How does a binder grip a pocket lined with aromatic rings and aliphatic side chains while also satisfying the hydroxyls, backbone groups and charges scattered among them? That was the problem posed by our target, a eukaryotic peptidylprolyl isomerase, to a nanobody. The structures and binding effects here were all model predictions, and experiments might show something different.

The target sequence was: MGVAREVVQPGDGQNYPQPGDTITIHYDGYLYDESQFDSSRQRDAPFKAPIGVGKLIKGWDEAVPQMSVGEKAILTVTGDYGYGASGFPELIPPHATLVFDVELIAIN

The starting nanobody was: QLQLVESGGGLVQAGGSLRLSCTASGSIWVLGWFRQGPGKEREFVAYITDIGSPTYYADSVKGRFTISRDNAKNTLYLQMNSLKSEDTAVYYCAAYPSIPTNEWVWGKGTRVTVSS

Co-folded model of the target and the binder:
Amino acid sequence: MGVAREVVQPGDGQNYPQPGDTITIHYDGYLYDESQFDSSRQRDAPFKAPIGVGKLIKGWDEAVPQMSVGEKAILTVTGDYGYGASGFPELIPPHATLVFDVELIAIN
Amino acid sequence: QLQLVESGGGLVQAGGSLRLSCTASGSIWVLGWFRQGPGKEREFVAYITDIGSPTYYADSVKGRFTISRDNAKNTLYLQMNSLKSEDTAVYYCAAYPSIPTNEWVWGKGTRVTVSS
């Protein structure tokens, strides 16, 4: 499918994001070779954004609504669900598979 | 709402220098500069991440332009040295707020004209 979610630590099993909700999430982002390209934890600032409404890469918009609050998961996002053929020069190669270590902290 | 405000454009003689500034209204992962010359498509100039590396430059400006940012002021800079007539363009500040986001956000631009 373009994104796979492997649950590392289950969440509360009750509070799931709905389209348009603001999520609060920590993440570390890696290329397939395990090199890190970004981290909200290194910035010491959780990422906040609306989910499920086309503001985020497709892999996140599809996978994060399946997470409940408190969940830690590994998201593996294929290039077409990430940054595609363009990539991000010097940061994300064309067609790169991305791996995110994510923790859903809060909704709204 | 992310806002980008450019300044510092103007008329300069070939061989001269200018420094462009862009003030951002939020915490931004990647900031950069693009430019659009007369009759041309918008082209990449440079970008810099929030921790200051890596930086990335178009081949046409390497060695002449330096990108930097001051996170305390939320301000991006482009120092342009050894300017040439082909550097004449509207220069746009651009932001990519965070890696999970899917698009650049653009400023309105500042005009740079290099005369011989």
């Amino acid at each position: 499918m373009g994104v796979a979610r492997e649950v590392v630590q289950p969440g509360d099993g009750q509070n799931y994001p709905q389209p348009g909700d603001t999520i609060t999430i920590h993440y570390d982002g890696y290329l397939y070779d395990e090199s890190q390209f970004d981290s909200s934890r290194q910035r010491d600032a959780p990422f906040k954004a609306p989910i499920g409404v086309g503001k985020l890469i497709k892999g996140w918009d599809e996978a994060v609504p399946q997470m409940s609050v408190g969940e830690k998961a590994i998201l593996t996002v294929t290039g077409d669900y990430g940054y595609g053929a363009s990539g991000f020069p010097e940061l994300i190669p064309p067609h790169a598979t991305l791996v995110f270590d994510v923790e859903l902290i809060a909704i709204n | 709402q992310l806002q980008l405000v450019e300044s510092g454009g103007g008329l300069v003689q070939a061989g001269g220098s200018l420094r462009l500034s862009c003030t951002a209204s939020g915490s931004i992962w990647v900031l950069g500069w693009f430019r659009q010359g007369p009759g041309k498509e918008r082209e990449f100039v440079a970008y810099i991440t929030d921790i200051g590396s890596p930086t990335y430059y178009a081949d046409s400006v390497k060695g002449r332009f330096t990108i930097s940012r001051d996170n305390a002021k939320n301000t991006l800079y482009l120092q342009m040295n050894s300017l040439k007539s082909e550097d004449t363009a509207v220069y746009y500040c651009a932001a990519y707020p965070s890696i999970p986001t899917n698009e650049w956000v653009w400023g309105k631009g500042t005009r740079v004209t290099v005369s011989s």

Numbering ran sequentially along each chain, without an antibody scheme. The binder's loop from S98 to N102 lay in and around the pocket, while several of its aromatic residues met a target loop running from F88 to I92. Each variant was made from the best design so far, which I will call the baseline.

We began with T101W, at a binder threonine that rested against target F47 and hydrogen-bonded through its backbone to Y83. What followed for predicted binding was no net effect, so the baseline stayed. The variant could not be placed reliably, leaving the tryptophan's contacts unknown.

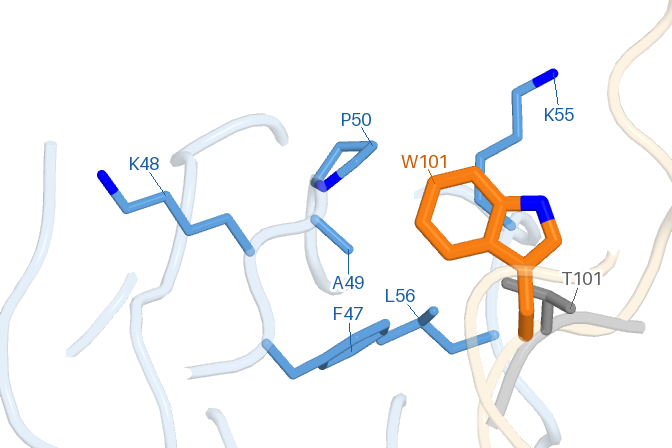
T101W is shown with target F47, K48, A49, P50, K55 and L56, with the old side chain gray, the new one orange and target residues blue. In every panel, a dashed line is a polar contact in that particular model; a bond that most other predictions lack is treated as absent in the text.

Y96P replaced a binder tyrosine that lay against the target's Y83 and F88. With this mutation, predicted binding was down against the baseline. No trustworthy pose emerged, but losing the ring's packing or constraining the backbone could have been responsible.

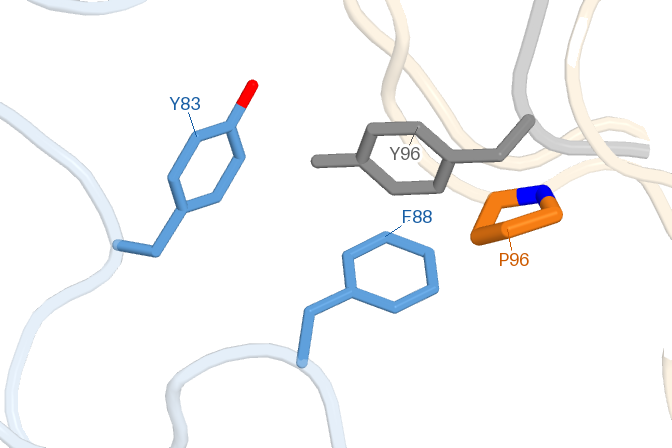
Y96P is overlaid on the earlier design's pose, beside target Y83 and F88.

V30P changed a binder valine that also touched target F88. The computed change in binding was a decrease. The complex was too uncertain to interpret, though proline, which lacks a backbone NH, may have disturbed the local fold.

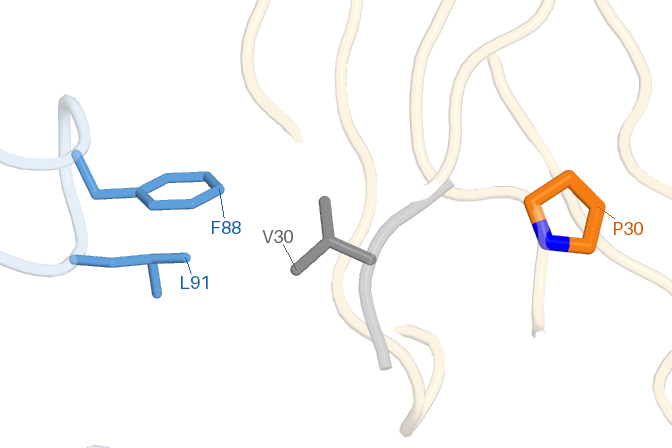
V30P is overlaid on the earlier design's pose, beside target F88 and L91.

Y96G returned to the binder tyrosine beside target Y83 and F88. The predicted consequence was impaired binding, again without a dependable pose. Glycine offers no side chain for packing, and it may also have loosened the loop.

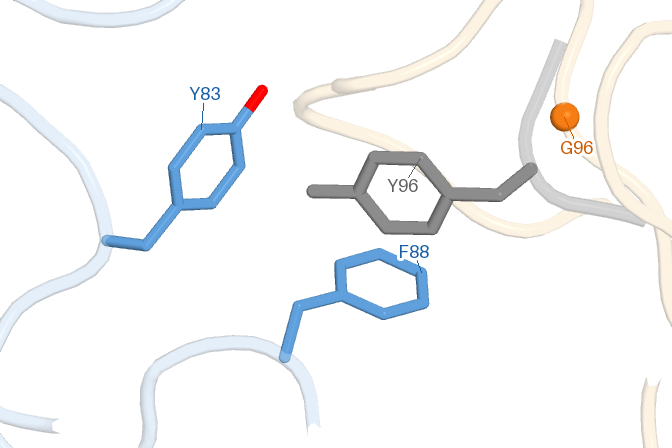
Y96G is overlaid on the earlier design's pose, beside target Y83 and F88.

W104K exchanged the binder tryptophan leaning on target F88 for lysine. Modelled binding fell below the baseline. The lysine's placement was unresolved, but a flexible, charged chain was plausibly a poor substitute for a broad ring next to phenylalanine.

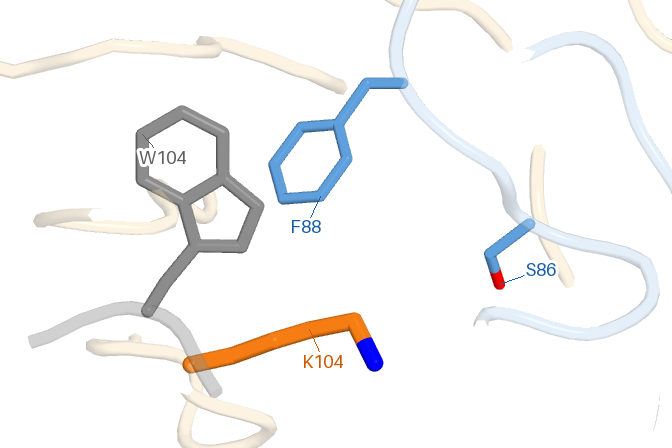
W104K is shown with target S86 and F88.

I99A shortened a binder isoleucine that contacted target Y27, F37, D38, Y83 and I92, with a backbone hydrogen bond to Y83. The predicted change was a large increase in binding, and this became the baseline. Alanine still touched F37 and D38, and its backbone now bonded to D38 as well as Y83. Binder S98 gained a hydrogen bond to target R43, and binder W29 reached F37, although the binder's Y47 lost target L91 and its T101 lost the bond to Y83. The smaller residue perhaps let the loop settle into better polar contacts.

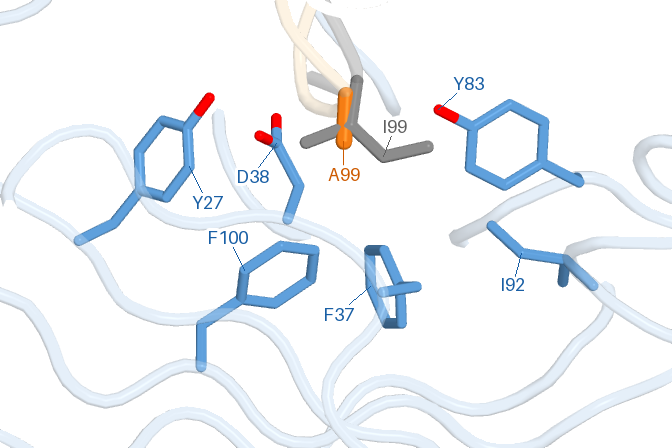
I99A is shown with target Y27, F37, D38, Y83, I92 and F100.

On that background, Y96T altered the binder tyrosine, which now touched only target F88. What followed was a severe impairment of predicted binding. Threonine still met F88, but the binder's P54 and Y56 lost packing along target P89 to L91, despite new contacts from binder Y47 and I51. A short, branched side chain may have shifted how the binder sat against that loop.

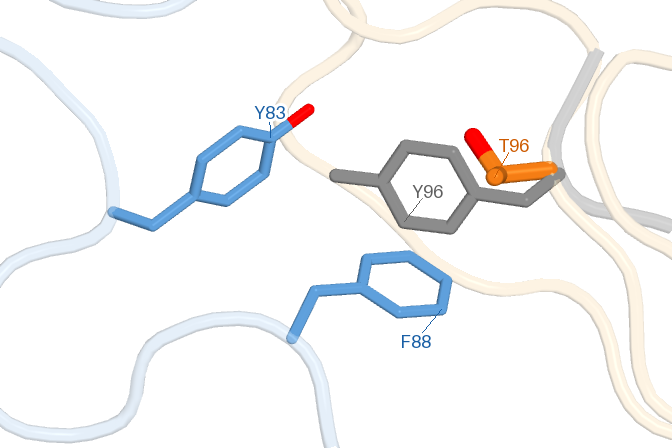
Y96T is shown with target Y83 and F88.

S98N replaced a binder serine that touched target Y27 and F47 and hydrogen-bonded to R43. Predicted binding was flat against the baseline, and serine stayed. Asparagine kept the packing and bonded to Y27 instead, as did the backbone of binder A99, suggesting an even trade of polar partners.

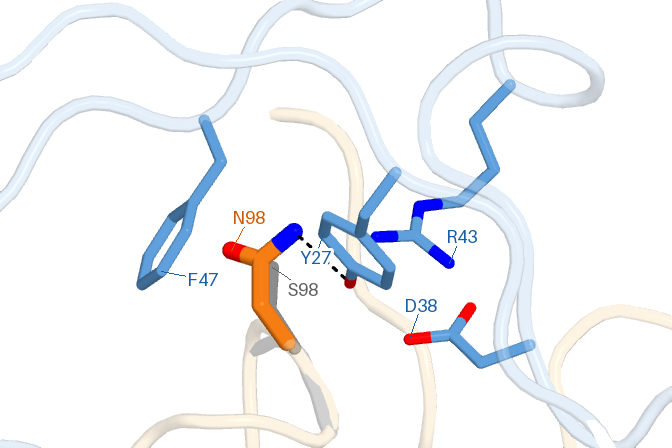
S98N is shown with target Y27, D38, R43 and F47.

T101P revisited the binder threonine against target F47. The computed effect was a decrease in binding. Proline retained that contact and some packing appeared elsewhere, but target R43 lost its salt bridge to binder D50 and its hydrogen bond to binder S98, which also left target Y27. Those losses may have outweighed the gains.

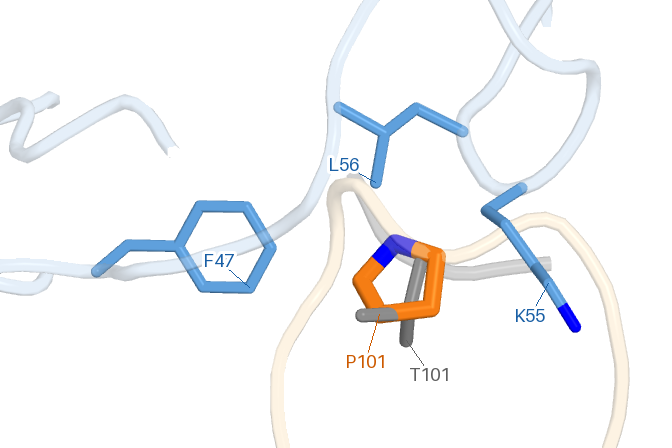
T101P is shown with target F47, K55 and L56.

Y56F removed the hydroxyl from a binder ring lying on target P89 and E90. No net effect on binding was predicted, and the baseline held. Phenylalanine made the same contacts, so the hydroxyl probably contributed little.

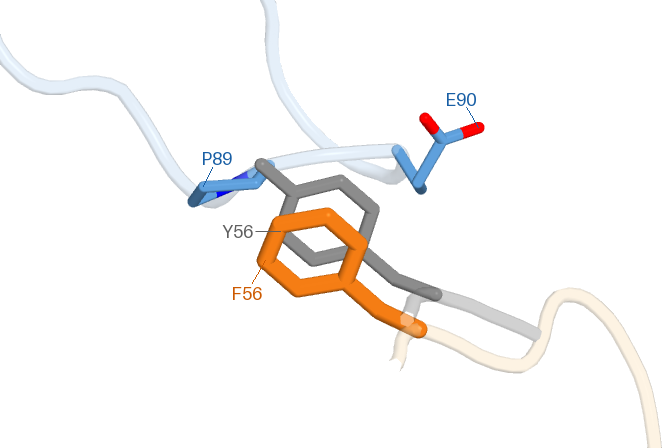
Y56F is shown with target P89 and E90.

P100A changed a binder proline nestled among target Y27, F47 and W60, its backbone bonded to that of I57. Predicted binding rose far above the baseline, and the mutation was carried forward alongside I99A. Alanine kept the I57 bond and W60 contact but gave up the other rings, and binder S98 lost its bond to target R43. These contacts did not explain the gain, though relief of crowding or backbone strain was possible.

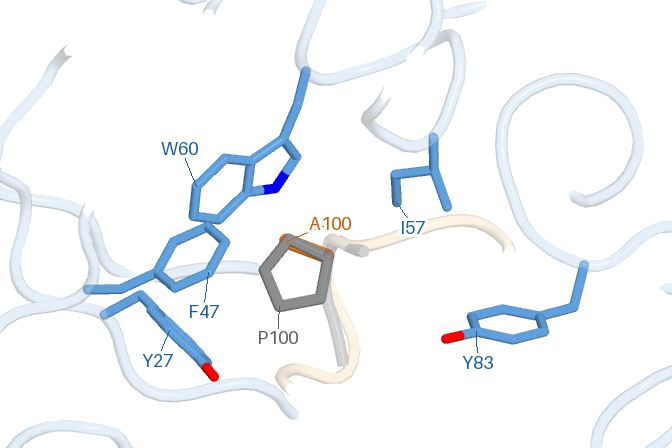
P100A is shown with target Y27, F47, I57, W60 and Y83.

W29T replaced a binder tryptophan that spanned target F37, D38, F88 and L91 and hydrogen-bonded to the F37 backbone. The modelled change was a steep decrease in binding. No reliable pose was found, but threonine was presumably too small to bridge those surfaces.

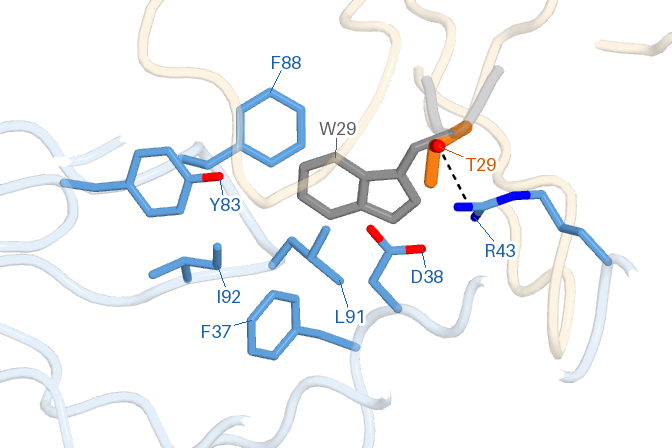
W29T is shown with target F37, D38, R43, Y83, F88, L91 and I92.

Y96R put arginine in place of the binder tyrosine, which in this baseline touched both target Y83 and F88. Predicted binding came out about the same, so tyrosine remained. Arginine lay against F88 and hydrogen-bonded to Y83, while the backbone of binder P97 gained a bond to target R43. Its length and flat end may have supplied the reach that proline, glycine and threonine lacked.

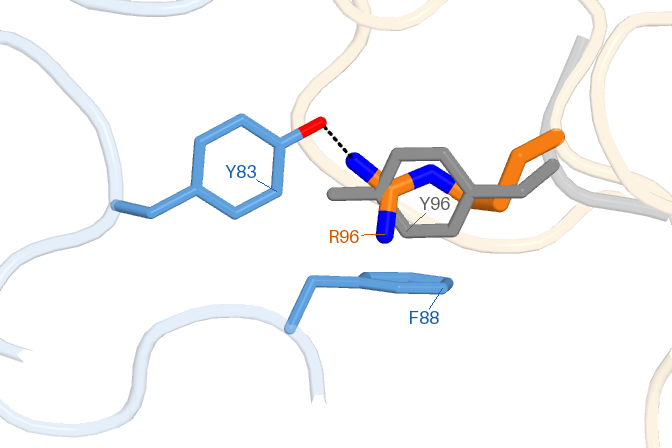
Y96R is shown with target Y83 and F88.

A100H enlarged the binder alanine that touched target W60 and bonded to the I57 backbone. With histidine there, predicted binding was far below the baseline. Yet the bond survived, and the residue contacted target Y27, F47, L56, I57, W60 and F100. Burying a bulky, polar ring in this greasy pocket probably cost more than the added contacts repaid.

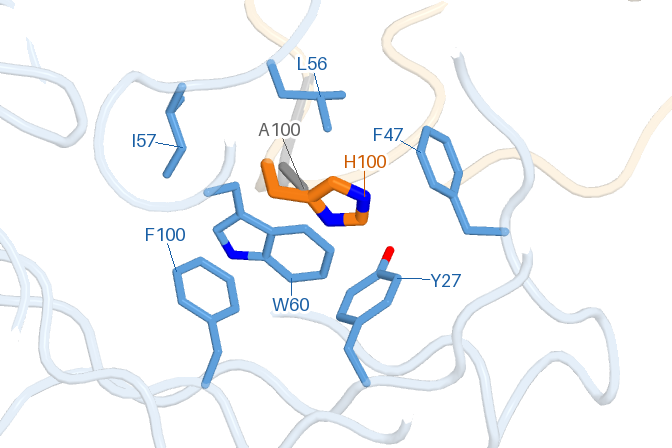
A100H is shown with target Y27, F47, L56, I57, W60 and F100.

N102V changed a binder asparagine that lay along target K55 and L56 and hydrogen-bonded to the backbones of G54 and L56. The computed change in binding was essentially none, and asparagine stayed. Valine lost those bonds but kept the packing and a backbone pairing with K55, and added target I57. Hydrophobic contact apparently compensated.

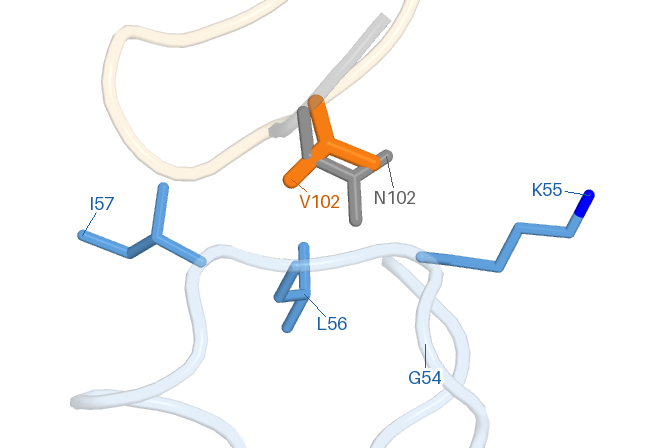
N102V is shown with target G54, K55, L56 and I57.

E103A removed the binder glutamate that formed a salt bridge with target K55. This had no net effect on predicted binding, leaving the baseline in place. Alanine made no persistent contact, so the bridge was probably worth little, as is common where water competes for charges.

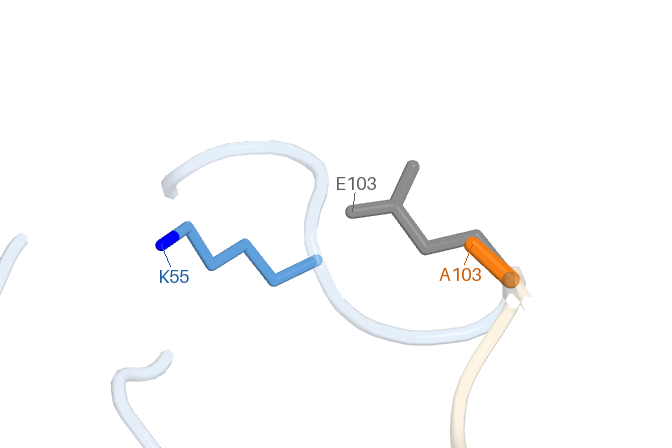
E103A is shown with target K55.

S98N came up again, now with P100A present and the binder serine touching target F47 and hydrogen-bonding to Y27. Predicted binding dropped sharply against the baseline. Asparagine touched both rings but made no hydrogen bond, and binder S27 lost its bond to target R43. The same mutation had been neutral earlier, perhaps because that version of the loop let the amide find a partner.

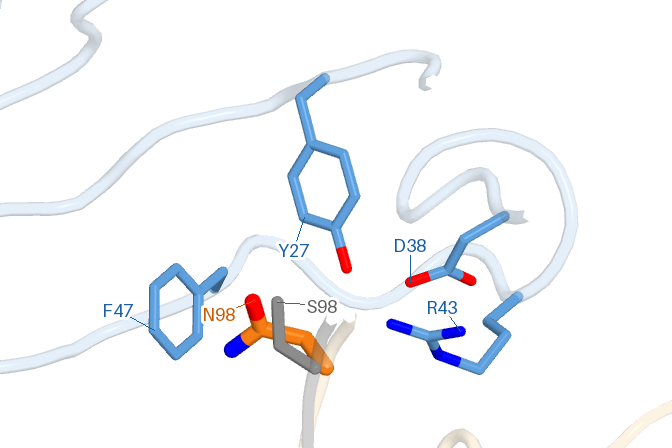
S98N is shown with target Y27, D38, R43 and F47.

S98T added a methyl group to that same binder serine beside target Y27 and F47. The predicted change in binding was a decrease. Threonine touched both rings but lost the bond to Y27, possibly because branching turned its hydroxyl away.

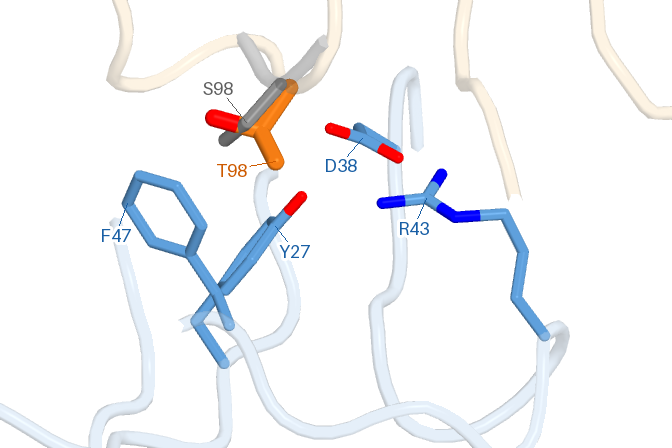
S98T is shown with target Y27, D38, R43 and F47.

The best design overall therefore carried I99A and P100A. It was predicted to bind far better than the start, with a confidently modelled interface.

Its sequence was: QLQLVESGGGLVQAGGSLRLSCTASGSIWVLGWFRQGPGKEREFVAYITDIGSPTYYADSVKGRFTISRDNAKNTLYLQMNSLKSEDTAVYYCAAYPSAATNEWVWGKGTRVTVSS

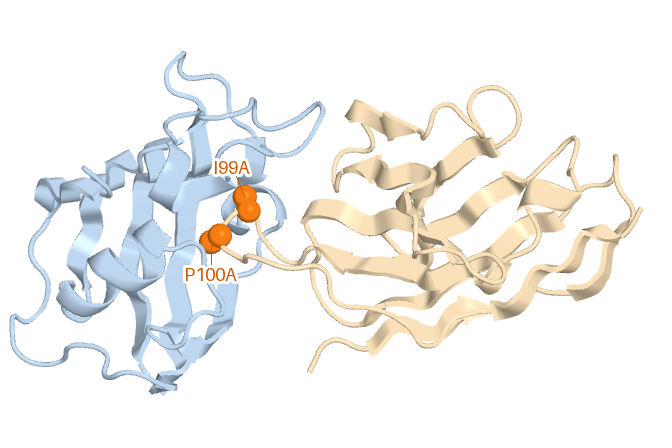
The final complex is shown with the target pale blue, the binder pale orange and the side chains changed by I99A and P100A as orange spheres.

So what did this target want? In the pocket, the predictions favored small side chains at binder positions 99 and 100, with the backbone hydrogen-bonding to target D38, Y83 and I57. Beside them, binder position 98 did best with a side chain that kept a hydrogen bond, which meant serine once both alanines were present. Around target F88, they favored large binder residues: tryptophan at 29 and 104, and tyrosine or arginine at 96. Binder positions 56, 102 and 103 tolerated the nonpolar replacements tried.

What the predictions discouraged on the binder was stripping away that bulk around F88, placing lysine at 104 or histidine at 100, and introducing proline at 30, 96 or 101. They favored a slim loop in the pocket, supported by broad side chains at its rim.